User: The target is bacterial peptide deformylase.

Target sequence: MIRKIITHPNPILRKVAKPALEVDDEIRTLLADMVETMYADGGVGLAAPQVAVSLRVIVIDIDSEASEKKYGVLKIVNPEIIDREGQIEWEEGCLSVPDFRIKMKRSARVTLRYLDENGIRKTLDCKELLSIAVQHEIDHLDGKLIIDCASGLKQDMYLKKIEKKKKEGISF

Starting binder: SPEEVRERIIAVLEEMLKEVRSMSAFRLILQGFRRFRESPSREEYKRIGRRLLERMERGFGDVEVYQRYREKLQALFEELEQ

Computed backbone of the complex, before any changes:
């Protein structure tokens, strides 16, 4: 089922998400819905807070025909970065911050520990785009948004822009 | 042939995917690429190509990569329109 994407400044995005107590059928349903929602909105990653669920659950699919290694759809519960190395810079965008893009510095490589959709422990070495995607989605679990890296003035201008669009979009 | 032009377009999109340093640019190319490859008819190739170019012109997040490939993509889509 496709779920509604929650957008900034909705306060749900700012909550620190709680770990899932177990990977049960409700979590598997959430994972399946998040994957479907991610593809429908054209994202390469999605975190549960973005669909109004404050749990530490993310999905990622960065595979392309240009990929040397294929990961498939990564369904990730209770992720933890246990090692970081290097630095890489990409421009990032976010489904929850529409029309906003910013150059971001991330660790070029992270080691990720998590539970898969069957509750099995996994360790994954994440590099390049996968490293960026993992760090981006985990930020959502900690209530962080890419707009936080912009100046206070730019953040205020964005909010005013969004408020203006809401007023103009109100129709009878 | 239309199939040869299609494969050349796909090759350019693959090169662009390797070069972009923008998540939004990556997502745009990836979505267009998947639709373009999955569409079996010439009329669908044309429609998807026009939409992809329009979206790139309006908001491609990696301006340098787009400028590097813009003329080549436009020429290939024009060839496909024939």
């Amino acid at each position: 089922m496709i779920r509604k994407i929650i957008t900034h400044p909705n306060p749900i995005l700012r909550k620190v998400a709680k770990p899932a107590l177990e990977v049960d059928d409700e979590i598997r349903t959430l994972l399946a819905d998040m994957v479907e929602t991610m593809y429908a909105d054209g994202g390469v990653g999605l975190a549960a807070p973005q669909v109004a669920v404050s749990l530490r659950v993310i999905v990622i699919d960065i595979d392309s025909e240009a990929s040397e290694k294929k990961y498939g759809v990564l369904k990730i519960v209770n992720p933890e970065i246990i090692d970081r190395e290097g630095q890489i810079e990409w421009e990032e965008g976010c489904l929850s911050v529409p029309d906003f893009r910013i150059k971001m510095k991330r660790s070029a490589r992270v080691t990720l520990r998590y539970l898969d959709e069957n509750g099995i422990r996994k360790t994954l070495d994440c590099k390049e785009l996968l490293s960026i995607a993992v760090q981006h989605e985990i930020d959502h679990l900690d209530g962080k948004l890419i707009i936080d890296c912009a100046s206070g003035l730019k953040q205020d201008m964005y909010l005013k822009k969004i408020e203006k669009k809401k007023k103009e979009g109100i129709s009878f | 042939s239309p199939e040869e032009v299609r494969e050349r377009i796909i090759a350019v999109l693959e090169e662009m995917l390797k070069e972009v340093r923008s998540m939004s640019a990556f997502r745009l190319i990836l979505q267009g690429f998947r639709r373009f490859r999955e569409s079996p008819s010439r009329e669908e190739y044309k429609r998807i190509g026009r939409r992809l170019l329009e979206r790139m012109e309006r908001g491609f997040g990696d301006v340098e990569v787009y400028q590097r490939y813009r003329e080549k993509l436009q020429a290939l889509f024009e060839e496909l329109e024939q």

All structures and binding effects here are predictions from modeling, not measurements. What does M23->E/F26->M do in the binder's second helix?

Expert: Predicted binding is far weaker, and the candidate has no reliable placement. In the starting design, M23 lies against target E92 and forms a backbone hydrogen bond with E91, while F26 touches the target's hydrophobic V44 and L129. A new negative charge near those glutamates or the loss of the ring could be responsible.

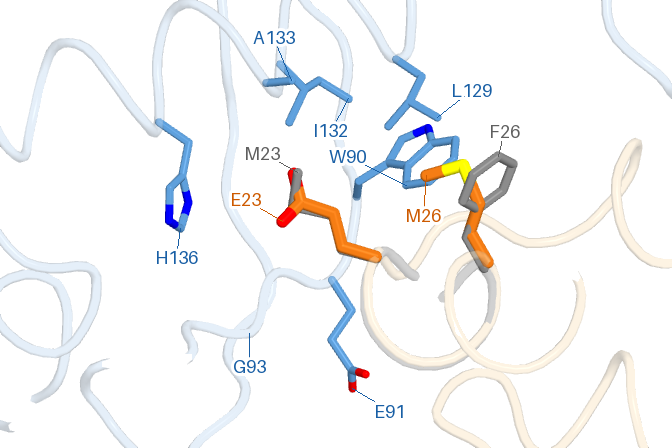
M23->E/F26->M overlaid on the earlier pose near target W90, E91 and L129, with old side chains gray, new ones orange and target residues blue. In every panel, a dashed line is a polar contact in that particular model; a bond that most other predictions lack is treated as absent in the text.

User: What about R27->Q/F33->A in the same helix?

Expert: Computed binding goes up, and this candidate becomes the template. R27 rests on target G43, whereas the shorter, neutral Q27 meets V44. A33 gives up the ring's contact with target E65. Binder E14 gains hydrogen bonds to target S64 and the backbone of E65 and A66, though binder L17 leaves A66. Removing bulk may let this loop settle closer, but neither change is tested alone.

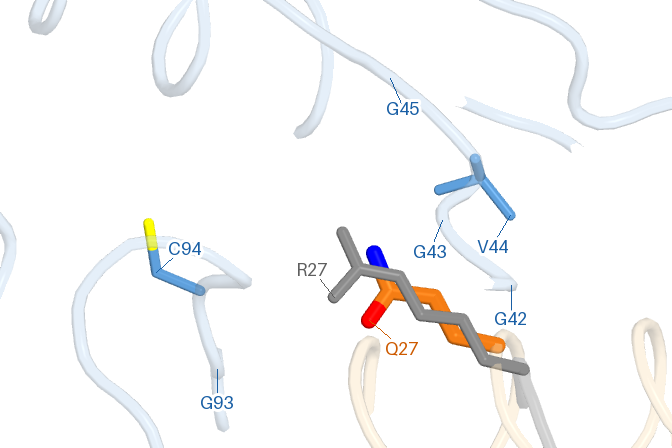
R27->Q beside target G42, G43 and V44.

User: And E14->R/R34->L, in the binder's first and second helices?

Expert: Predicted binding is sharply reduced, with no dependable pose. E14 bonds to the target's S64 to A66 loop, and R34 forms a salt bridge with target D61 and hydrogen bonds to the backbone of D61 and D63. Arginine cannot accept hydrogen bonds as glutamate does, and leucine has no polar tip, so either could contribute.

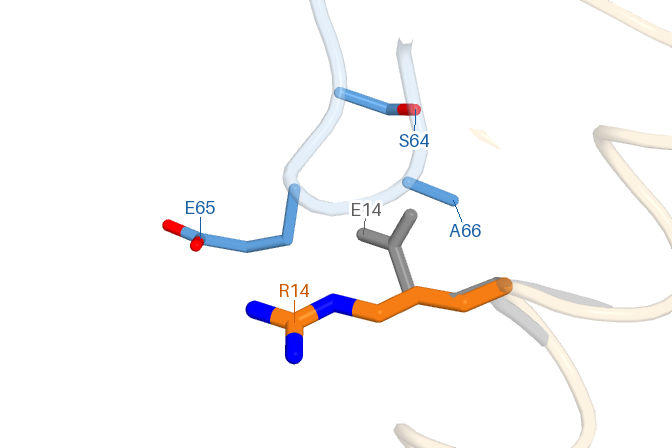
E14->R overlaid on the earlier pose near target S64, E65 and A66.

User: How does R37->F fare, farther along the second helix?

Expert: Computed binding goes down steeply. R37 lies against target E65, which the phenylalanine only grazes, and binder S24 loses its hydrogen bond to target E91. A flexible, positive side chain probably suits this acidic neighbor better than a nonpolar ring.

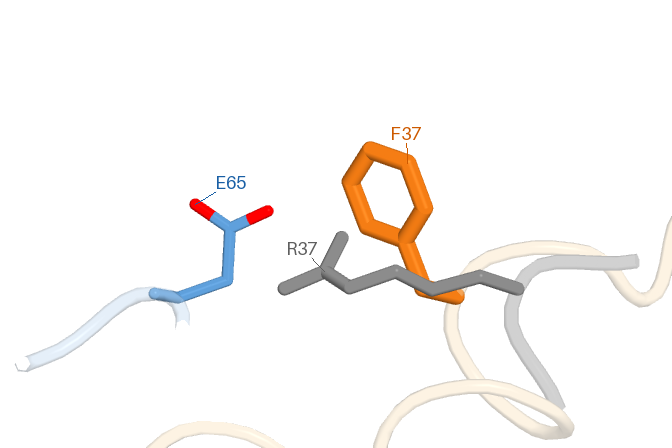
R37->F next to target E65.

User: What happens with K18->H/L30->A, in the first and second helices?

Expert: Predicted binding is weaker. H18 sits more fully against target A66 than K18 does, but A30 loses leucine's contact with target I62 and S64. Binder E14 also loses its hydrogen bond to S64 and its packing against A66. A gap left by the small alanine is a plausible cause, although histidine may share the blame.

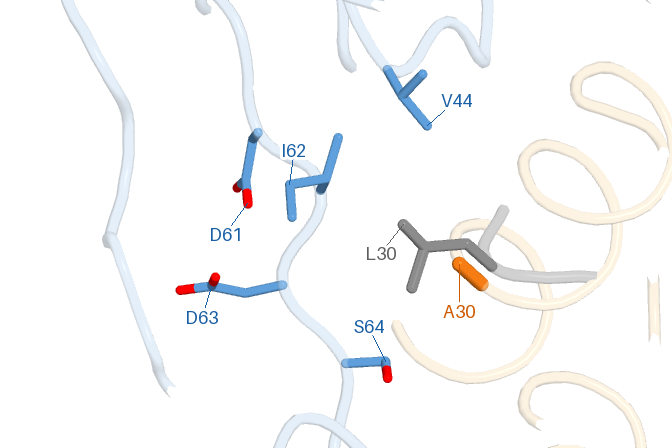
L30->A near target I62, D63 and S64.

User: What does Q27->L do on its own?

Expert: It makes predicted binding much weaker and leaves the pose uncertain. Binder Q27 touches target V44, which might seem a good partner for leucine. However, V44 follows G42 and G43 in a loop, where accessible backbone may suit a polar amide better than a branched hydrocarbon.

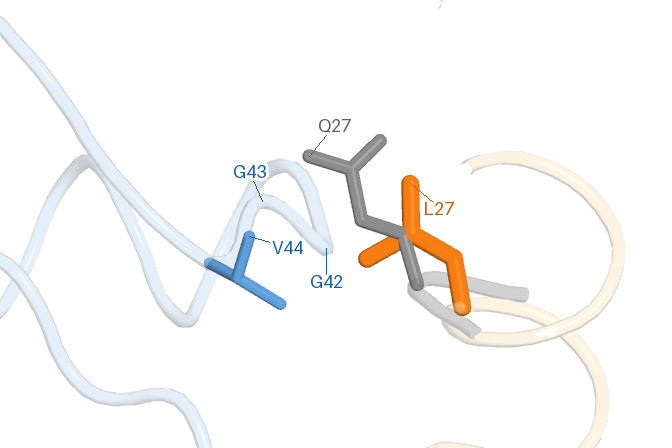
Q27->L beside target G42, G43 and V44.

User: And the binder changes K18->A/R34->K?

Expert: Predicted binding is essentially unchanged, so the template stays. K18 only brushes target A66, leaving alanine little to lose. More surprisingly, K34 keeps none of arginine's bonds to target D61 and D63. The contacts do not explain this tolerance, though retaining a positive charge near the aspartates may help.

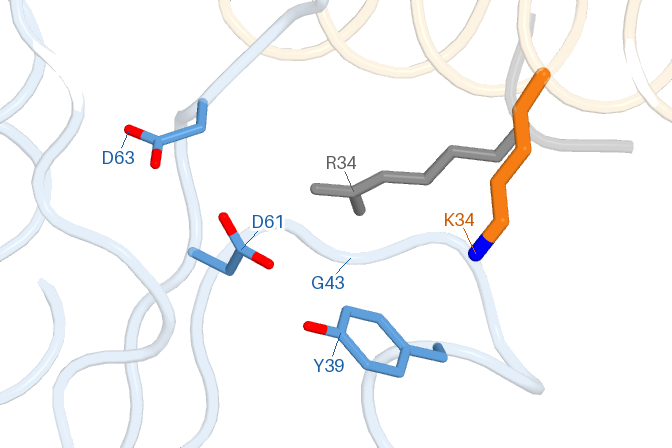
R34->K near target Y39, D61 and D63.

User: What about R21->L/Q31->L, in the binder's first connecting loop and second helix?

Expert: Computed binding goes down heavily, and no trustworthy pose emerges. R21 lies against the ring of target W90, and Q31 against G42. Arginine can pair favorably with an aromatic face, and glutamine suits exposed backbone. Leucine may be a poor substitute at either place.

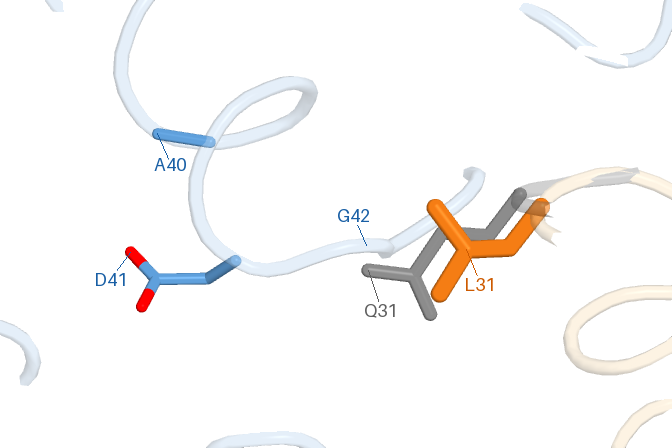
Q31->L beside target A40, D41 and G42.

User: How does the single change F26->L turn out?

Expert: Predicted binding is reduced. Binder F26 touches target V44 and L129, while leucine keeps L129 but trades V44 for W90. Both side chains are hydrophobic, so the ring's reach and flat shape seem to matter.

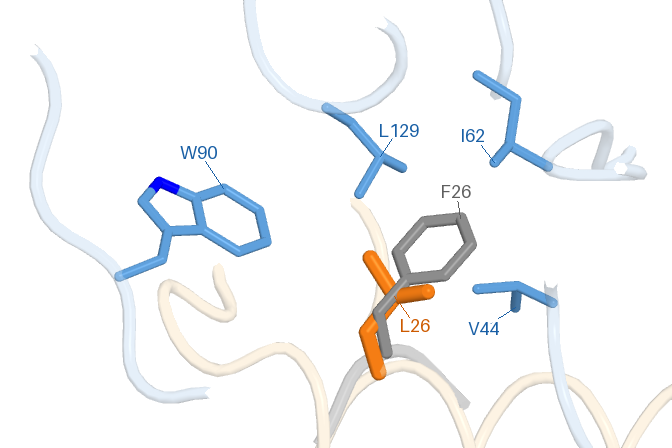
F26->L among target V44, I62, W90 and L129.

User: And F26->Y?

Expert: Predicted binding is stronger, making this candidate the template. Tyrosine preserves the contacts with target V44 and L129 and adds a hydrogen bond to the backbone of I62. Its hydroxyl is the only chemical difference, so that bond is the likely source of the gain.

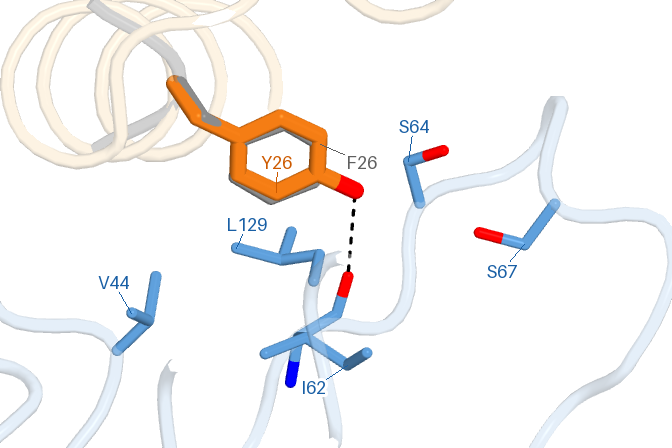
F26->Y among target V44, I62 and L129.

User: What does E14->R do by itself in the first helix?

Expert: Computed binding goes down. R14 forms a salt bridge with target E65 but loses glutamate's hydrogen bonds to S64 and the backbone of E65 and A66. Elsewhere, binder L17 gains contact with target A66, and binder R21 and S22 with E91, while binder M23 leaves L129 and H136 and binder S24 leaves R101. The new charge pair apparently cannot repay the lost bonds and shifted fit.

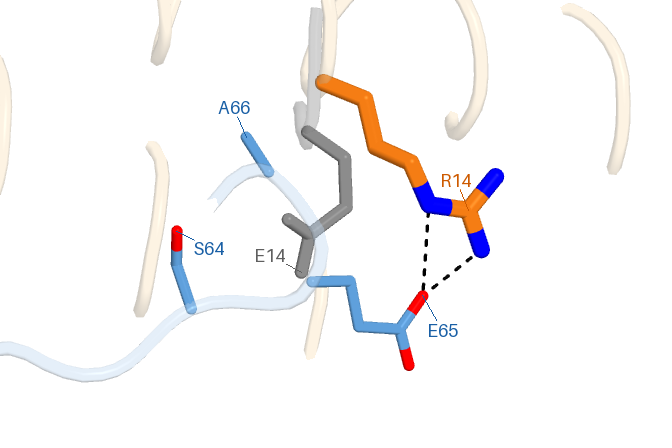
E14->R beside target S64, E65 and A66.

User: Next is S22->L/R37->H, in the binder's first connecting loop and second helix. What follows?

Expert: Predicted binding is greatly reduced. L22 touches target E91 without serine's hydrogen bond, and H37 replaces arginine's salt bridge to target E65 with a hydrogen bond. Binder M23 also leaves target H136, and binder S24 loses E91 and R101. Poorer pairing with either glutamate could account for the drop.

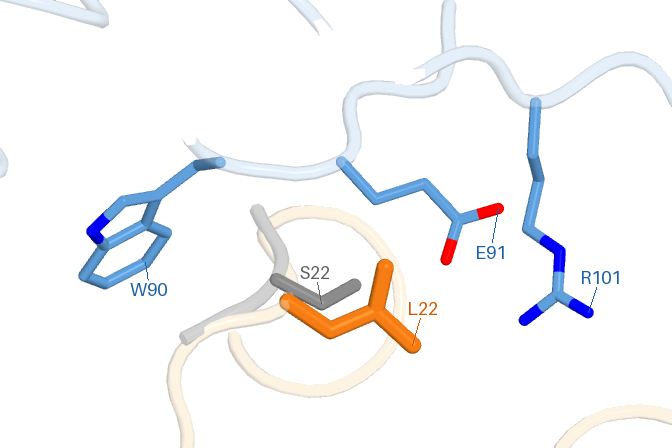
S22->L near target W90, E91 and R101.

User: What about S24->A/Q31->H in the second helix?

Expert: Predicted binding is improved, and the pair enters the template. A24 exchanges serine's hydrogen bond to target E91 for one between backbones, keeps R101 and adds contact with E92. H31 rests on target G42, as glutamine does. Binder M23 gains target V44, I132 and A133, while binder Q27 leaves G43. A snugger seat for methionine may explain the gain, though neither change can take sole credit.

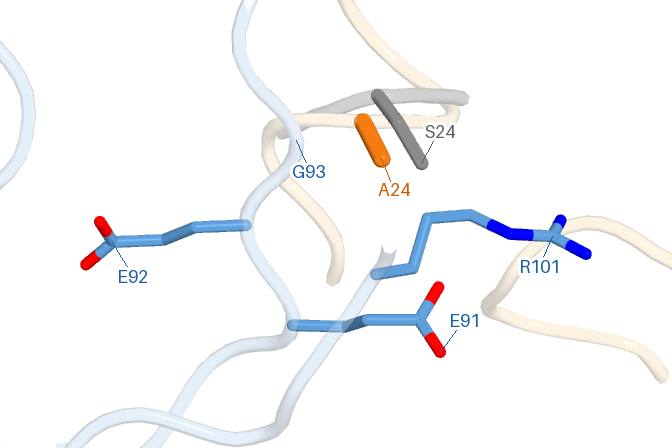
S24->A beside target E91, E92 and R101.

User: And the binder changes R21->I/L30->E?

Expert: The candidate's predicted binding is far weaker, without a convincing pose. In the template, R21 meets target W90 and L30 meets I62 and S64. Isoleucine removes the arginine and tryptophan pairing, while glutamate brings negative charge toward target D61 and D63. Either could be costly.

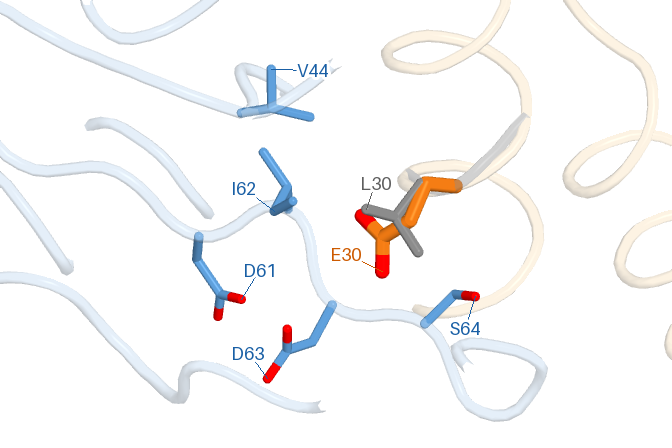
L30->E near target D61, I62, D63 and S64.

User: What does R47->E/G59->F do in the binder's third helix?

Expert: Computed binding goes up, so both changes are carried into the template. Position 47 has no lasting target contact before or after. G59 offers a backbone hydrogen bond to target R101, whereas F59 lies against D99. The ring's added surface may help, but an indirect effect of the charge reversal cannot be excluded.

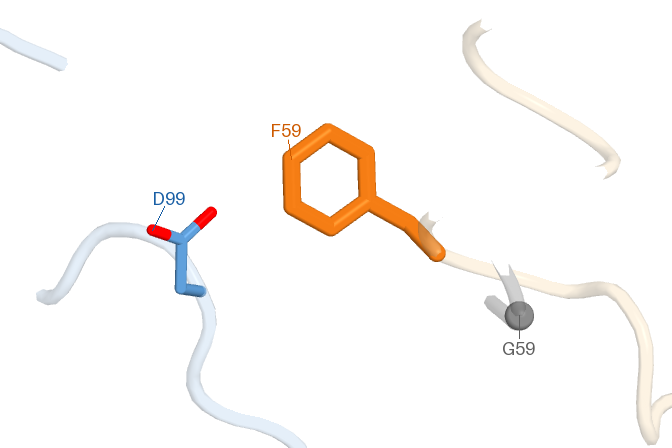
G59->F near target D99, with the old binder overlaid on the new pose.

User: How does H31->F/R34->I fare in the second helix?

Expert: Predicted binding is much weaker. F31 spreads across target Y39, G42 and G43 but lacks histidine's hydrogen bond to the Y39 backbone. I34 loses arginine's contacts with Y39, D61 and D63. Binder R21 and S22 gain contact with target E91, while binder L30 leaves D63 and binder F59 leaves D99. Extra hydrophobic surface seems a poor exchange for polar groups here.

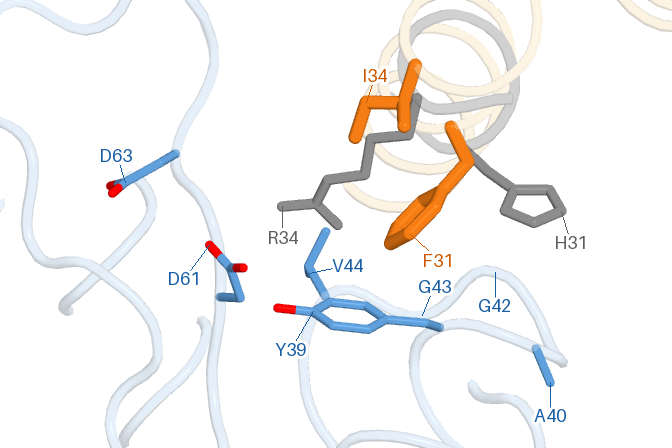
H31->F/R34->I near target Y39, G42, D61 and D63.

User: And L17->F/L30->A, in the first and second helices?

Expert: Computed binding goes down sharply, and the binder's placement is uncertain. L17 only skims target S64, whereas L30 sits against I62, D63 and S64. Alanine may again leave a gap, and the larger F17 could crowd the loop or the binder's own helices.

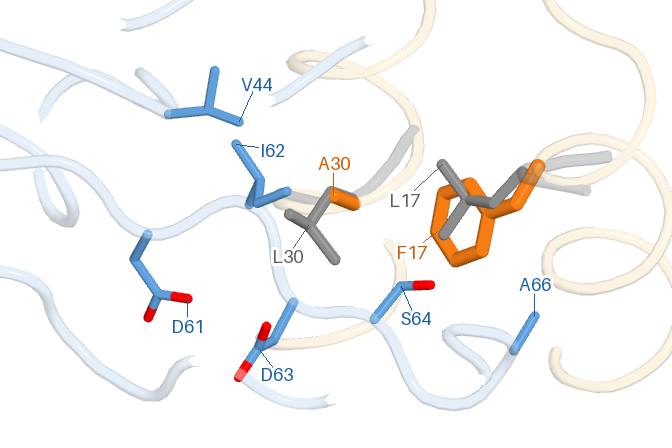
L30->A/L17->F near target I62, D63, S64 and A66.

User: Which design comes out best, and what does this target want?

Expert: The best carries S24->A/F26->Y/R27->Q/Q31->H/F33->A/R47->E/G59->F. Its predicted binding is far stronger than the starting design's, and its interface is modeled with confidence.

Final binder: SPEEVRERIIAVLEEMLKEVRSMAAYQLILHGARRFRESPSREEYKEIGRRLLERMERFFGDVEVYQRYREKLQALFEELEQ

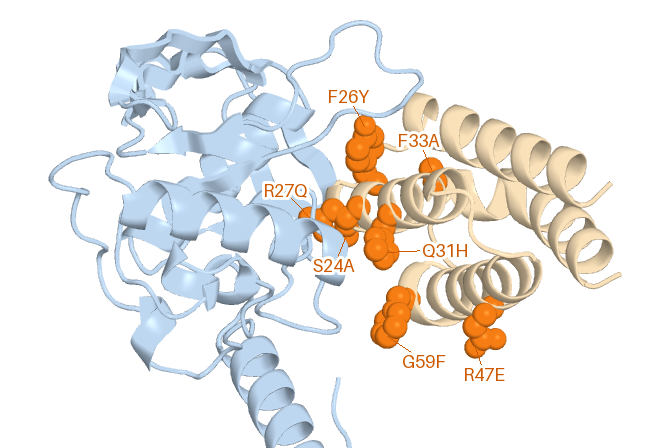
The final complex, with the target pale blue, the binder pale orange and side chains that differ from the start shown as orange spheres.

The predictions favor a second helix with a hydrophobic center and polar groups around it. Binder M23 nestles among target V44, L129, I132, A133 and H136, beside a small A24. Position 26 does best with tyrosine, which combines ring packing with a bond to the target's I62 backbone. Leucine appears to suit position 30 against target I62 to S64, though its replacements all come with another change.

Around that center, the models favor polar binder residues: Q27 and H31 for the backbone of target V44 and Y39, E14 for the S64 to A66 loop, and R37 for E65. Position 34 seems to want a positive charge near target D61, with lysine tolerated. On less direct evidence, they favor keeping binder R21 against W90, S22 against E91 and F59 against D99.

They argue against leucine at binder position 26 or 27, arginine at 14 and phenylalanine at 37. Paired changes also counsel against acids at 23 or 30, shrinking L30, and replacing the polar rim with hydrophobic side chains.